The target is a tetratricopeptide repeat protein from Geminicoccus harenae, possibly a single domain of it, with this sequence: MAAFQAALLERSHERVPLDWATTQSNLGNVLAALGEREGNTIRLEEAVAAYRNALLEYSRERVPLLDWAATQNNLGIVLHVLGERRSDRKMLEQALVCVSNARAVYVNEARQIHRAPQLDARIAAIEGSLRNLYATP

The starting design is an 83-residue minibinder: DDDDDRRRRRDDDDDFDRLFGENDVDNWSRALDRFVRRARDGDDGARREAARLIKAFLKKLRKRDPSTEELEKLAKIFRELLK

Predicted complex (target, then binder):
């Protein structure tokens, strides 16, 4: 997340694993922006891979849940876009899980109630995408 | 606790502005490339400095629409840091 904080947090490993996870999450953000700008699903897939790498490392390092939640939310957004473009039910279901995980941390655990409307709007949009798949004969 | 490393009041953004200006993609990519090469050689100070400059750059980009070239160079820098 923050440059000072990435280096100064509870990261005493030989490698700097939290810096690595933060770099993976930021790479995901850049790749997602490129993918959206270009309409390029290959870039969006690369963003998904980068976010998933970050999430694996966050679990090992016991990072603050807010960093994990931000990465879950961003992964969910990209999975929503890919799932819609591909009519892929599994991706849309994963998107819903990711954003729901982020909501639980931000709103219920961190008590950031001001985030609820935006997160709920995303959840409702993903649920709408899933209903649209089921409505197609 | 995790928030107390935020910093001195004017270090990351000011350093970035001094190095890069609004039209100097080549300058920042060369500066970061030097830090990245030293980081790959095991220089943890250079790794931390690269992370600091990248965070400042990303913060600045949130306030304006970055060019595709800026995003592509940044993705390359991130990939080098991950090696």
């Amino acid at each position: 997340m923050a440059a000072f904080q990435a280096a100064l947090l509870e990261r005493s490993h030989e490698r700097v694993p939290l810096d690595w996870a933060t770099t993976q999450s930021n790479l995901g953000n850049v790749l997602a922006a490129l993918g959206e700008r270009e309409g390029n699903t290959i870039r969006l897939e690369e963003a998904v891979a980068a976010y998933r790498n970050a999430l694996l490392e966050y679990s090992r390092e016991r990072v603050p849940l807010l960093d994990w939640a931000a990465t879950q939310n961003n992964l969910g957004i990209v999975l929503h876009v890919l799932g819609e473009r591909r009519s892929d039910r599994k991706m849309l279901e994963q998107a819903l899980v990711c954003v729901s995980n982020a909501r639980a941390v931000y709103v219920n655990e961190a008590r950031q109630i001001h985030r609820a409307p935006q997160l709920d709007a995303r959840i409702a949009a993903i649920e709408g995408s899933l209903r649209n798949l089921y409505a197609t004969p | 606790d995790d928030d107390d490393d935020r910093r001195r009041r004017r270090d990351d953004d000011d350093d970035f502005d001094r190095l890069f200006g609004e039209n100097d993609v080549d300058n920042w990519s060369r500066a970061l490339d030097r830090f990245v090469r030293r980081a790959r050689d095991g220089d943890d100070g250079a790794r931390r400095e690269a992370a600091r400059l990248i965070k400042a750059f990303l913060k600045k980009l949130r306030k304006r629409d970055p060019s595709t070239e800026e995003l592509e160079k940044l993705a390359k820098i991130f990939r080098e840091l991950l090696k």

The site is a mostly helical surface. Along the binder's fourth helix, Leu71, Leu74, Phe78 and Leu82 cover a largely nonpolar strip that includes the target's Trp20, Thr23, Leu27, Val30, Ala33 and Leu34. Binder Leu58, on the third helix, rests against target Asn26. At the polar margins, binder Asp65, Pro66 and Thr68 engage target Arg37, and binder Arg79 forms a salt bridge with target Glu46.

All structures and binding outcomes here are computed, and none is measured. Each round makes replacements in the best binder so far, called the parent sequence.

## Round 1

Engineered into the parent sequence, the Arg6Gln, Arg7Asn and Arg79Gly replacements are predicted to preserve binding to the target. Binder positions 6 and 7, in the first helix, have no lasting contact before or after. Glycine at 79 gives up both the packing against target Leu27 and the salt bridge to target Glu46, and the binder repositions. That salt bridge appears dispensable here, perhaps because water competes well for charges at an interface edge. The parent sequence stays.

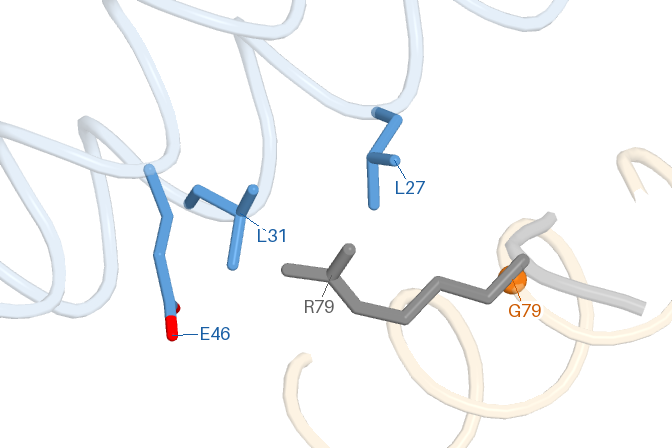
Arg79Gly near target Leu27, Leu31 and Glu46, with the old side chain in gray, the new residue in orange and target residues in blue. Only one of the repeated predictions is pictured each time, with dashes for its possible hydrogen bonds; the description keeps to bonds found in a majority of the models.

## Round 2

Once Asp14Arg, Asp15Glu and Ala51Val are made, the binder is expected to grip the target about as tightly as the parent sequence does. The two first-helix positions stay off the interface. In the third helix, valine reaches target Asp19, where the smaller alanine had no stable partner. As the binder shifts, its Asp44 pairs with target Arg15 and lies against target Val16, while its Leu71 meets target Arg37. The extra contacts bring no net predicted gain, and the replacements are dropped.

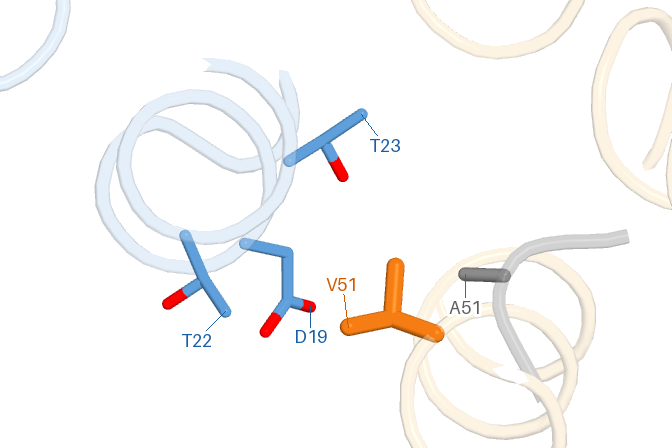
Ala51Val beside target Asp19, Thr22 and Thr23.

## Round 3

With Leu58Met, Leu71Glu and Ala75Pro in place, the binder is predicted to bind the target far less readily. No reliable bound arrangement emerges, so the explanation rests on the old contacts. Binder Leu71 sits against target Val30, Ala33 and Leu34, a poor environment for a carboxylate. Proline at 75 could also distort the fourth helix where it passes target Leu27, Val30 and Leu31. Either is a plausible cause, and neither is separated from the methionine. All three are discarded.

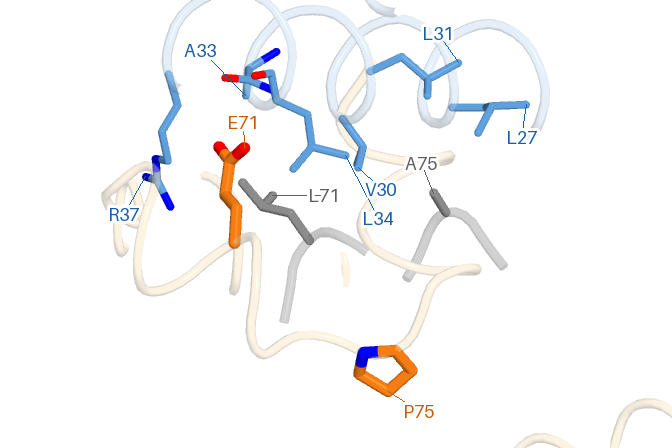
Leu71Glu and Ala75Pro, with the variant overlaid on the parent's pose, near target Leu27, Val30, Leu31, Ala33, Leu34 and Arg37.

## Round 4

Introduced together, Lys55Ile and Glu72Leu leave predicted binding essentially unchanged. Isoleucine gives the third helix a new contact with target Val16. Leucine at 72 keeps the packing on target Leu34 and removes a negative charge from the vicinity of target Glu38. Both look chemically sensible, but the binder moves and its Asp65 loses the salt bridge to target Arg37, so gains and losses may cancel. The parent sequence is retained.

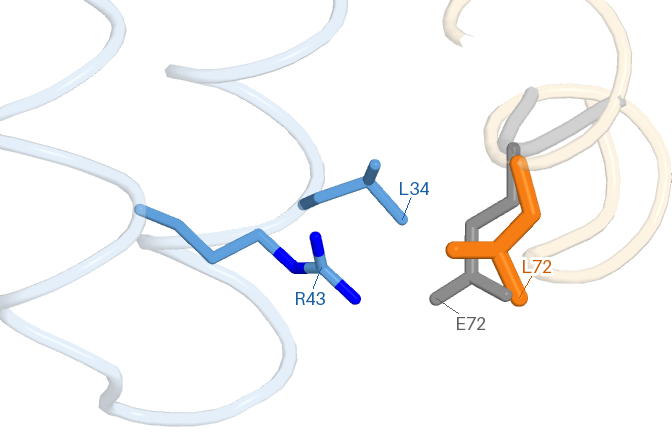
Glu72Leu near target Leu34 and Arg43, with the old binder overlaid on the new pose.

## Round 5

Once Arg6Leu, Glu72Arg and Leu82Trp are made, the modelled binder grips the target more loosely than the parent sequence does. Position 6 remains out of contact. Arginine at 72 still lies on target Leu34 and now pairs with target Glu38, but it also comes close to the positive target Arg43, trading one repulsion for another.

Binder Leu82 fits against target Trp20, Thr23 and Gln24. Tryptophan keeps the first two, loses Gln24 and extends toward target Val16 and Asp19 in a shifted complex. The ring may be too bulky for the leucine's place, although the charge reversal could share the blame. Nothing carries forward.

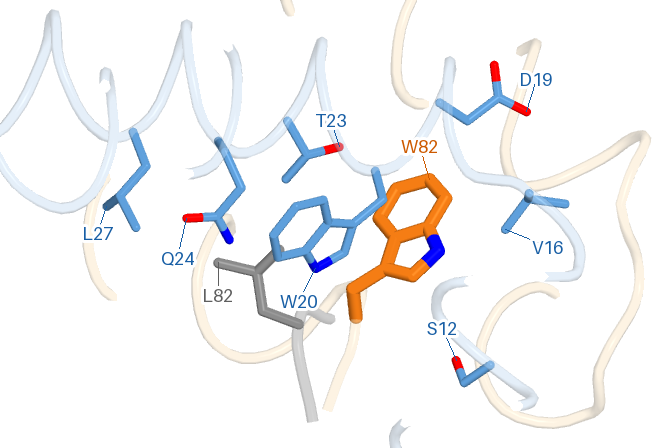
Leu82Trp among target Val16, Asp19, Trp20, Thr23 and Gln24.

## Round 6

Carrying Arg47Trp, Arg48Lys and Leu81Trp, the binder is expected to bind the target less readily. Tryptophan at 47 finds target Ser12 and Val16, and lysine at 48 grazes target Asp19, where neither arginine had a persistent contact. Tryptophan at 81 presses on target Thr23, which the leucine only brushed. The binder also changes position. These added contacts do not explain the predicted loss, and the parent sequence stands.

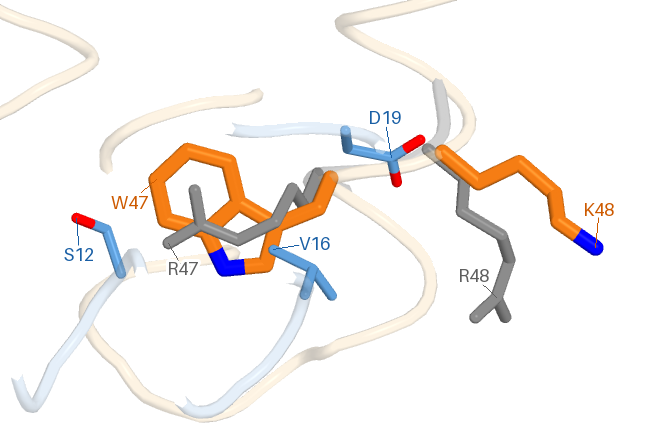
Arg47Trp and Arg48Lys near target Ser12, Val16 and Asp19, with the old binder overlaid on the new pose.

## Round 7

Built into the parent sequence, Leu58Met and Thr68Ser preserve predicted binding to the target. With a shift in pose, the flexible methionine settles on target Val30 instead of Asn26. Serine at the start of the fourth helix loses threonine's hydrogen bond to target Arg37, which seems to be expendable. Methionine's tolerance here suggests that the other two replacements caused the loss in round 3. Neither change is kept.

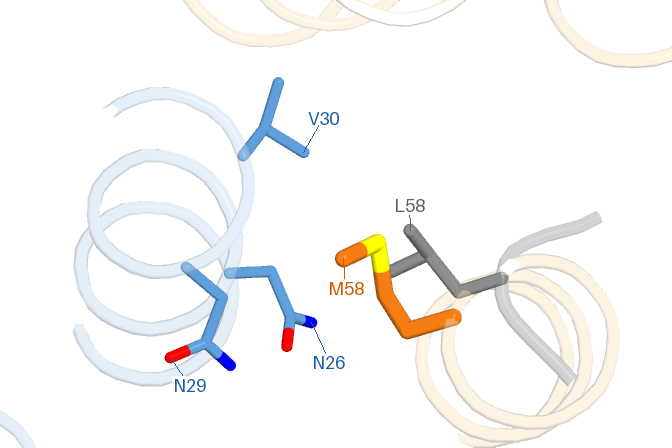
Leu58Met beside target Asn26, Asn29 and Val30.

## Round 8

Once Pro66Ser and Leu82Asp are made, the binder is predicted to grip the target far more loosely than the parent sequence does. The complex has no dependable structure. Binder Pro66 hydrogen-bonds to target Arg37 through its backbone, which serine could also do, though with a floppier loop. Aspartate at 82 is the likelier culprit, since it puts a short, charged side chain where leucine covered target Trp20. Both replacements are rejected.

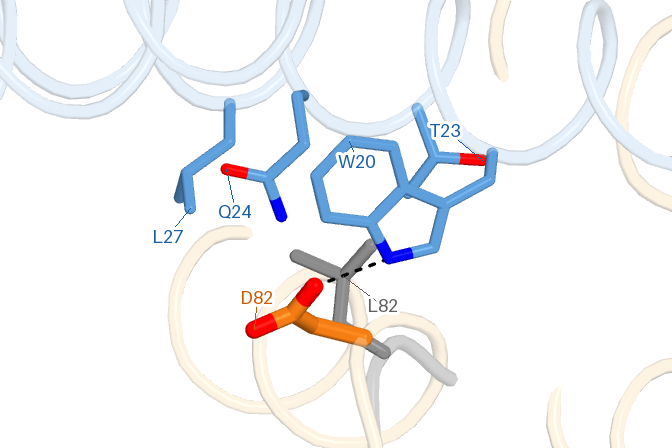
Leu82Asp near target Trp20, Thr23, Gln24 and Leu27.

## Round 9

With Arg48Tyr and Leu71Pro, predicted binding to the target falls sharply. Again, no trustworthy complex is found. Binder Arg48 has no regular target partner to lose, which points suspicion at position 71. Proline there would remove leucine's reach to target Val30, Ala33 and Leu34 and could disturb the helix. Together with round 3, this suggests a need for a helix-compatible hydrophobic residue, although neither round isolates it. The parent sequence continues.

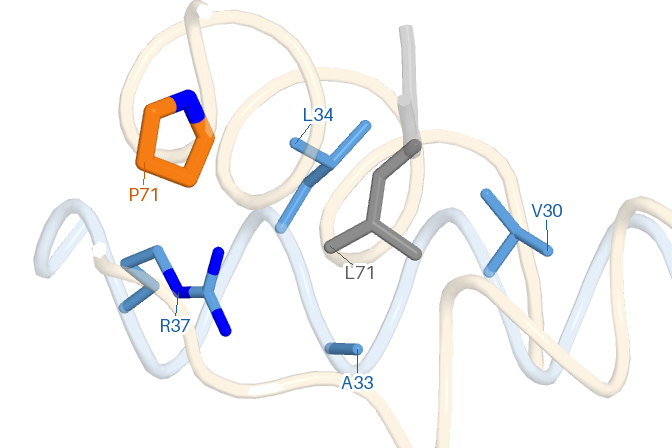
Leu71Pro near target Val30, Ala33, Leu34 and Arg37, with the variant overlaid on the parent's pose.

## Round 10

Engineered into the parent sequence, Asp11Ser, Asp65Ser and Arg79Glu are expected to leave binding much as it is. Position 11 stays clear of the target. The loop serine at 65 only skims target Arg37, and glutamate at 79 keeps the packing on target Leu27 but cannot pair with target Glu46. The binder adjusts its position and tolerates losing these salt bridges, echoing rounds 1 and 4. The variant is set aside.

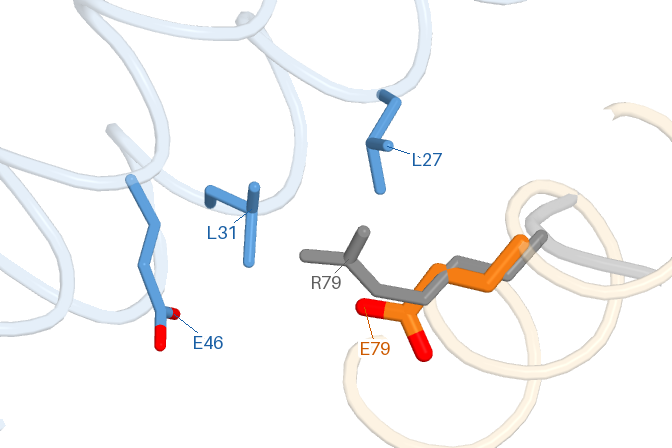
Arg79Glu near target Leu27, Leu31 and Glu46.

## Round 11

Once Ala75Met and Leu82Phe are made, the computed grip on the target is much looser than that of the parent sequence. Alanine at 75 makes only glancing contact, whereas methionine extends to target Leu31, Leu34 and Arg43. Phenylalanine at 82 retains target Trp20 and Thr23 but, like tryptophan earlier, loses Gln24. The binder shifts, bringing its Arg47, Ala51 and Leu71 against target Val16, Asp19 and Arg37, respectively.

Enlarging two residues on the same helix face may prevent it from seating properly, despite the new contacts. Neither is retained.

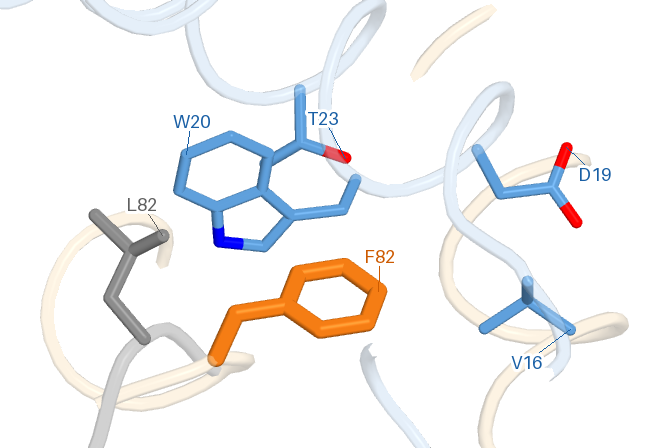
Leu82Phe near target Val16, Asp19, Trp20 and Thr23, with the old binder overlaid on the new pose.

## Round 12

Given Asp5Arg and Asp65Asn, the binder is predicted to bind the target as before. Position 5 does not engage the target in either form. In a shifted pose, asparagine at 65 exchanges the salt bridge to target Arg37 for a hydrogen bond. As with serine, a neutral polar residue seems sufficient in this loop. The parent sequence is unchanged.

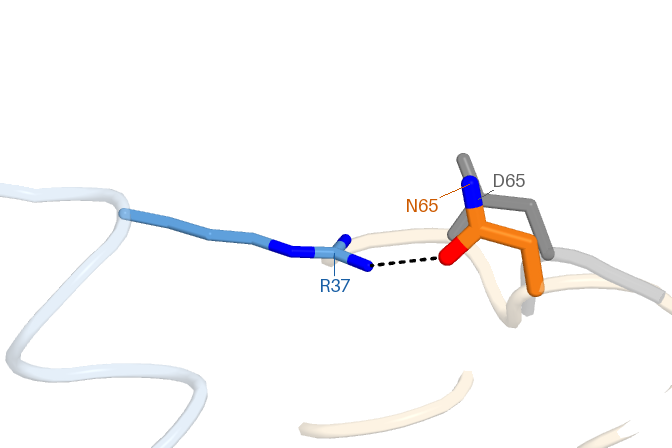
Asp65Asn beside target Arg37, with the old binder overlaid on the new pose.

## Round 13

Added to the parent sequence, Arg6Leu and Ala75Ile maintain predicted binding to the target. Position 6 again has no partner. Isoleucine turns alanine's light touch on target Leu27, Val30 and Leu31 into real packing. As the pose adjusts, binder Leu81 closes on target Thr23, but binder Glu72 leaves target Leu34. Position 75 can apparently hold a branched hydrophobic residue, though with no net benefit, and the pair is not adopted.

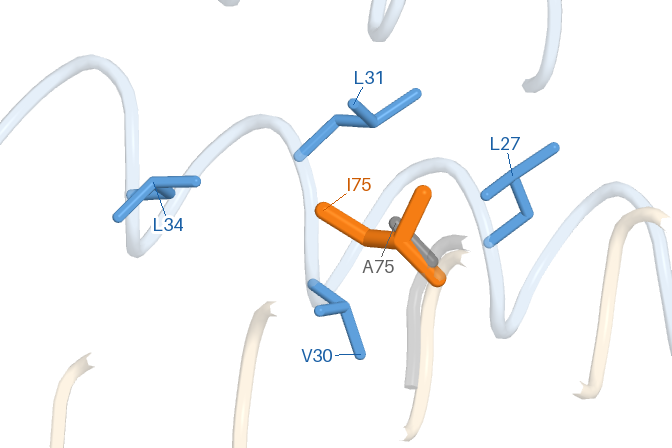
Ala75Ile against target Leu27, Val30 and Leu31, with Leu34 nearby.

## Round 14

Once Asp13Met and Asp14Arg are made, the binder is expected to grip the target more tightly than the parent sequence does. Neither first-helix position has a sustained target contact, before or after. The binder nevertheless resettles, with its Arg47 against target Val16 and its Leu81 against target Thr23.

The effect is presumably indirect, perhaps through relief of repulsion within a run of binder aspartates. Asp14Arg gave no predicted gain with different partners in round 2, so the credit stays with the pair. This variant becomes the parent sequence.

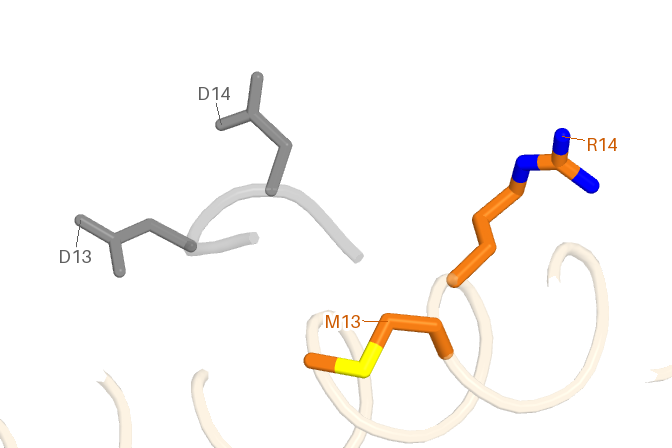
Asp13Met and Asp14Arg, with the old binder overlaid on the new pose and no target residue close enough to draw.

## Round 15

With Ala51Val, Glu69Lys and Phe78Ala, the modelled binder now binds the target more readily. Position 69 makes no stable contact either way. Phenylalanine at 78 spans target Thr23, Asn26, Leu27 and Val30, while alanine keeps only Leu27. Valine at 51, where alanine had no partner, packs against target Thr22 and makes a backbone hydrogen bond with target Asn26. In the new pose, binder Leu58 meets target Asn29 and binder Asp44 pairs with target Arg15, although binder Arg47 also nears that positive charge.

Removing the ring may let the third helix settle closer. This would fit round 2, where valine brought no predicted gain with Phe78 still present, but no replacement is isolated. All three enter the parent sequence.

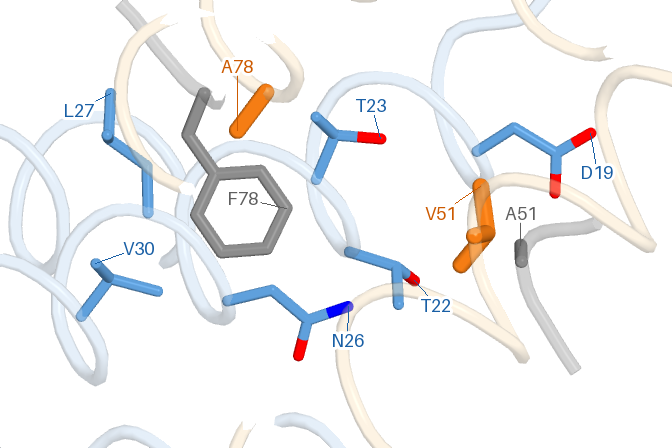
Phe78Ala and Ala51Val near target Thr22, Thr23, Asn26, Leu27 and Val30.

## Round 16

Engineered into the parent sequence, Arg40His, Leu74Ile and Arg79Met are predicted to loosen binding to the target. Histidine in the second helix loses a faint contact with target Leu9. Isoleucine at 74 still packs on target Val30. Methionine at 79 keeps target Leu27 but gives up the salt bridge to target Glu46, along with an unfavorable proximity to target Arg43. Binder Val51 loses its hydrogen bond to target Asn26, which binder Ile54 and Leu58 now lie against, and Leu58 leaves target Asn29.

Losing the Glu46 bridge was tolerated earlier, so the rearranged third-helix contacts may matter more, possibly prompted by isoleucine's different branching. The parent sequence is kept.

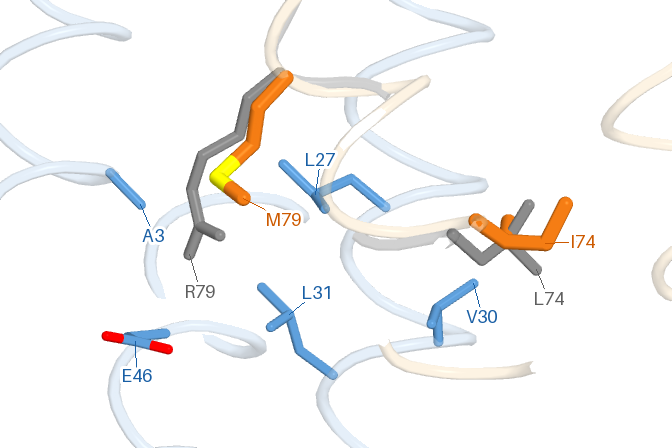
Arg79Met and Leu74Ile near target Leu27, Val30, Leu31 and Glu46.

## The resulting design

The best design comes from round 15 and carries Asp13Met, Asp14Arg, Ala51Val, Glu69Lys and Phe78Ala. Its interface is modelled with confidence, and its predicted binding is far better than that of the starting design.

Its sequence is: DDDDDRRRRRDDMRDFDRLFGENDVDNWSRALDRFVRRARDGDDGARREAVRLIKAFLKKLRKRDPSTKELEKLAKIARELLK

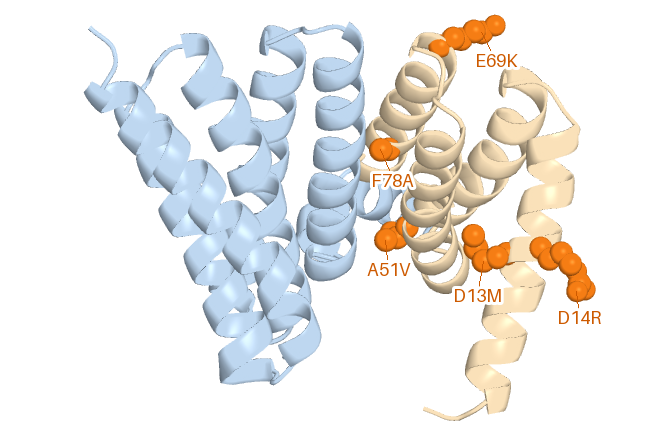
The final complex, with the target in pale blue, the binder in pale orange and the side chains that differ from the start as orange spheres.

## What the target wants

The predictions favor medium-sized aliphatic side chains along the binder's fourth helix: Leu71 on target Val30, Ala33 and Leu34, Leu74 on target Val30, and Leu82 on target Trp20, Thr23 and Gln24. They also favor a small residue at 78 combined with valine at 51, with the third helix engaging target Thr22 and Asn26 through Val51 and target Asn29 and Val30 through Leu58. Binder position 75 accepts alanine or isoleucine.

The polar margins look more forgiving. Binder Asp44, Asp65, Glu72 and Arg79 finish paired with target Arg15, Arg37, Arg43 and Glu46, respectively, but positions 65, 72 and 79 each tolerate other chemistry in the starting background. Outside the interface, methionine at 13 with arginine at 14 is favored, for reasons that remain uncertain.

The predictions argue against charge at binder position 71, proline at 71 or 75, and aspartate or an aromatic ring at 82, though each was tried alongside other replacements. Added bulk and extra contacts often bring no predicted benefit, and what this surface appears to reward is side chains sized to let both contacting helices lie against it.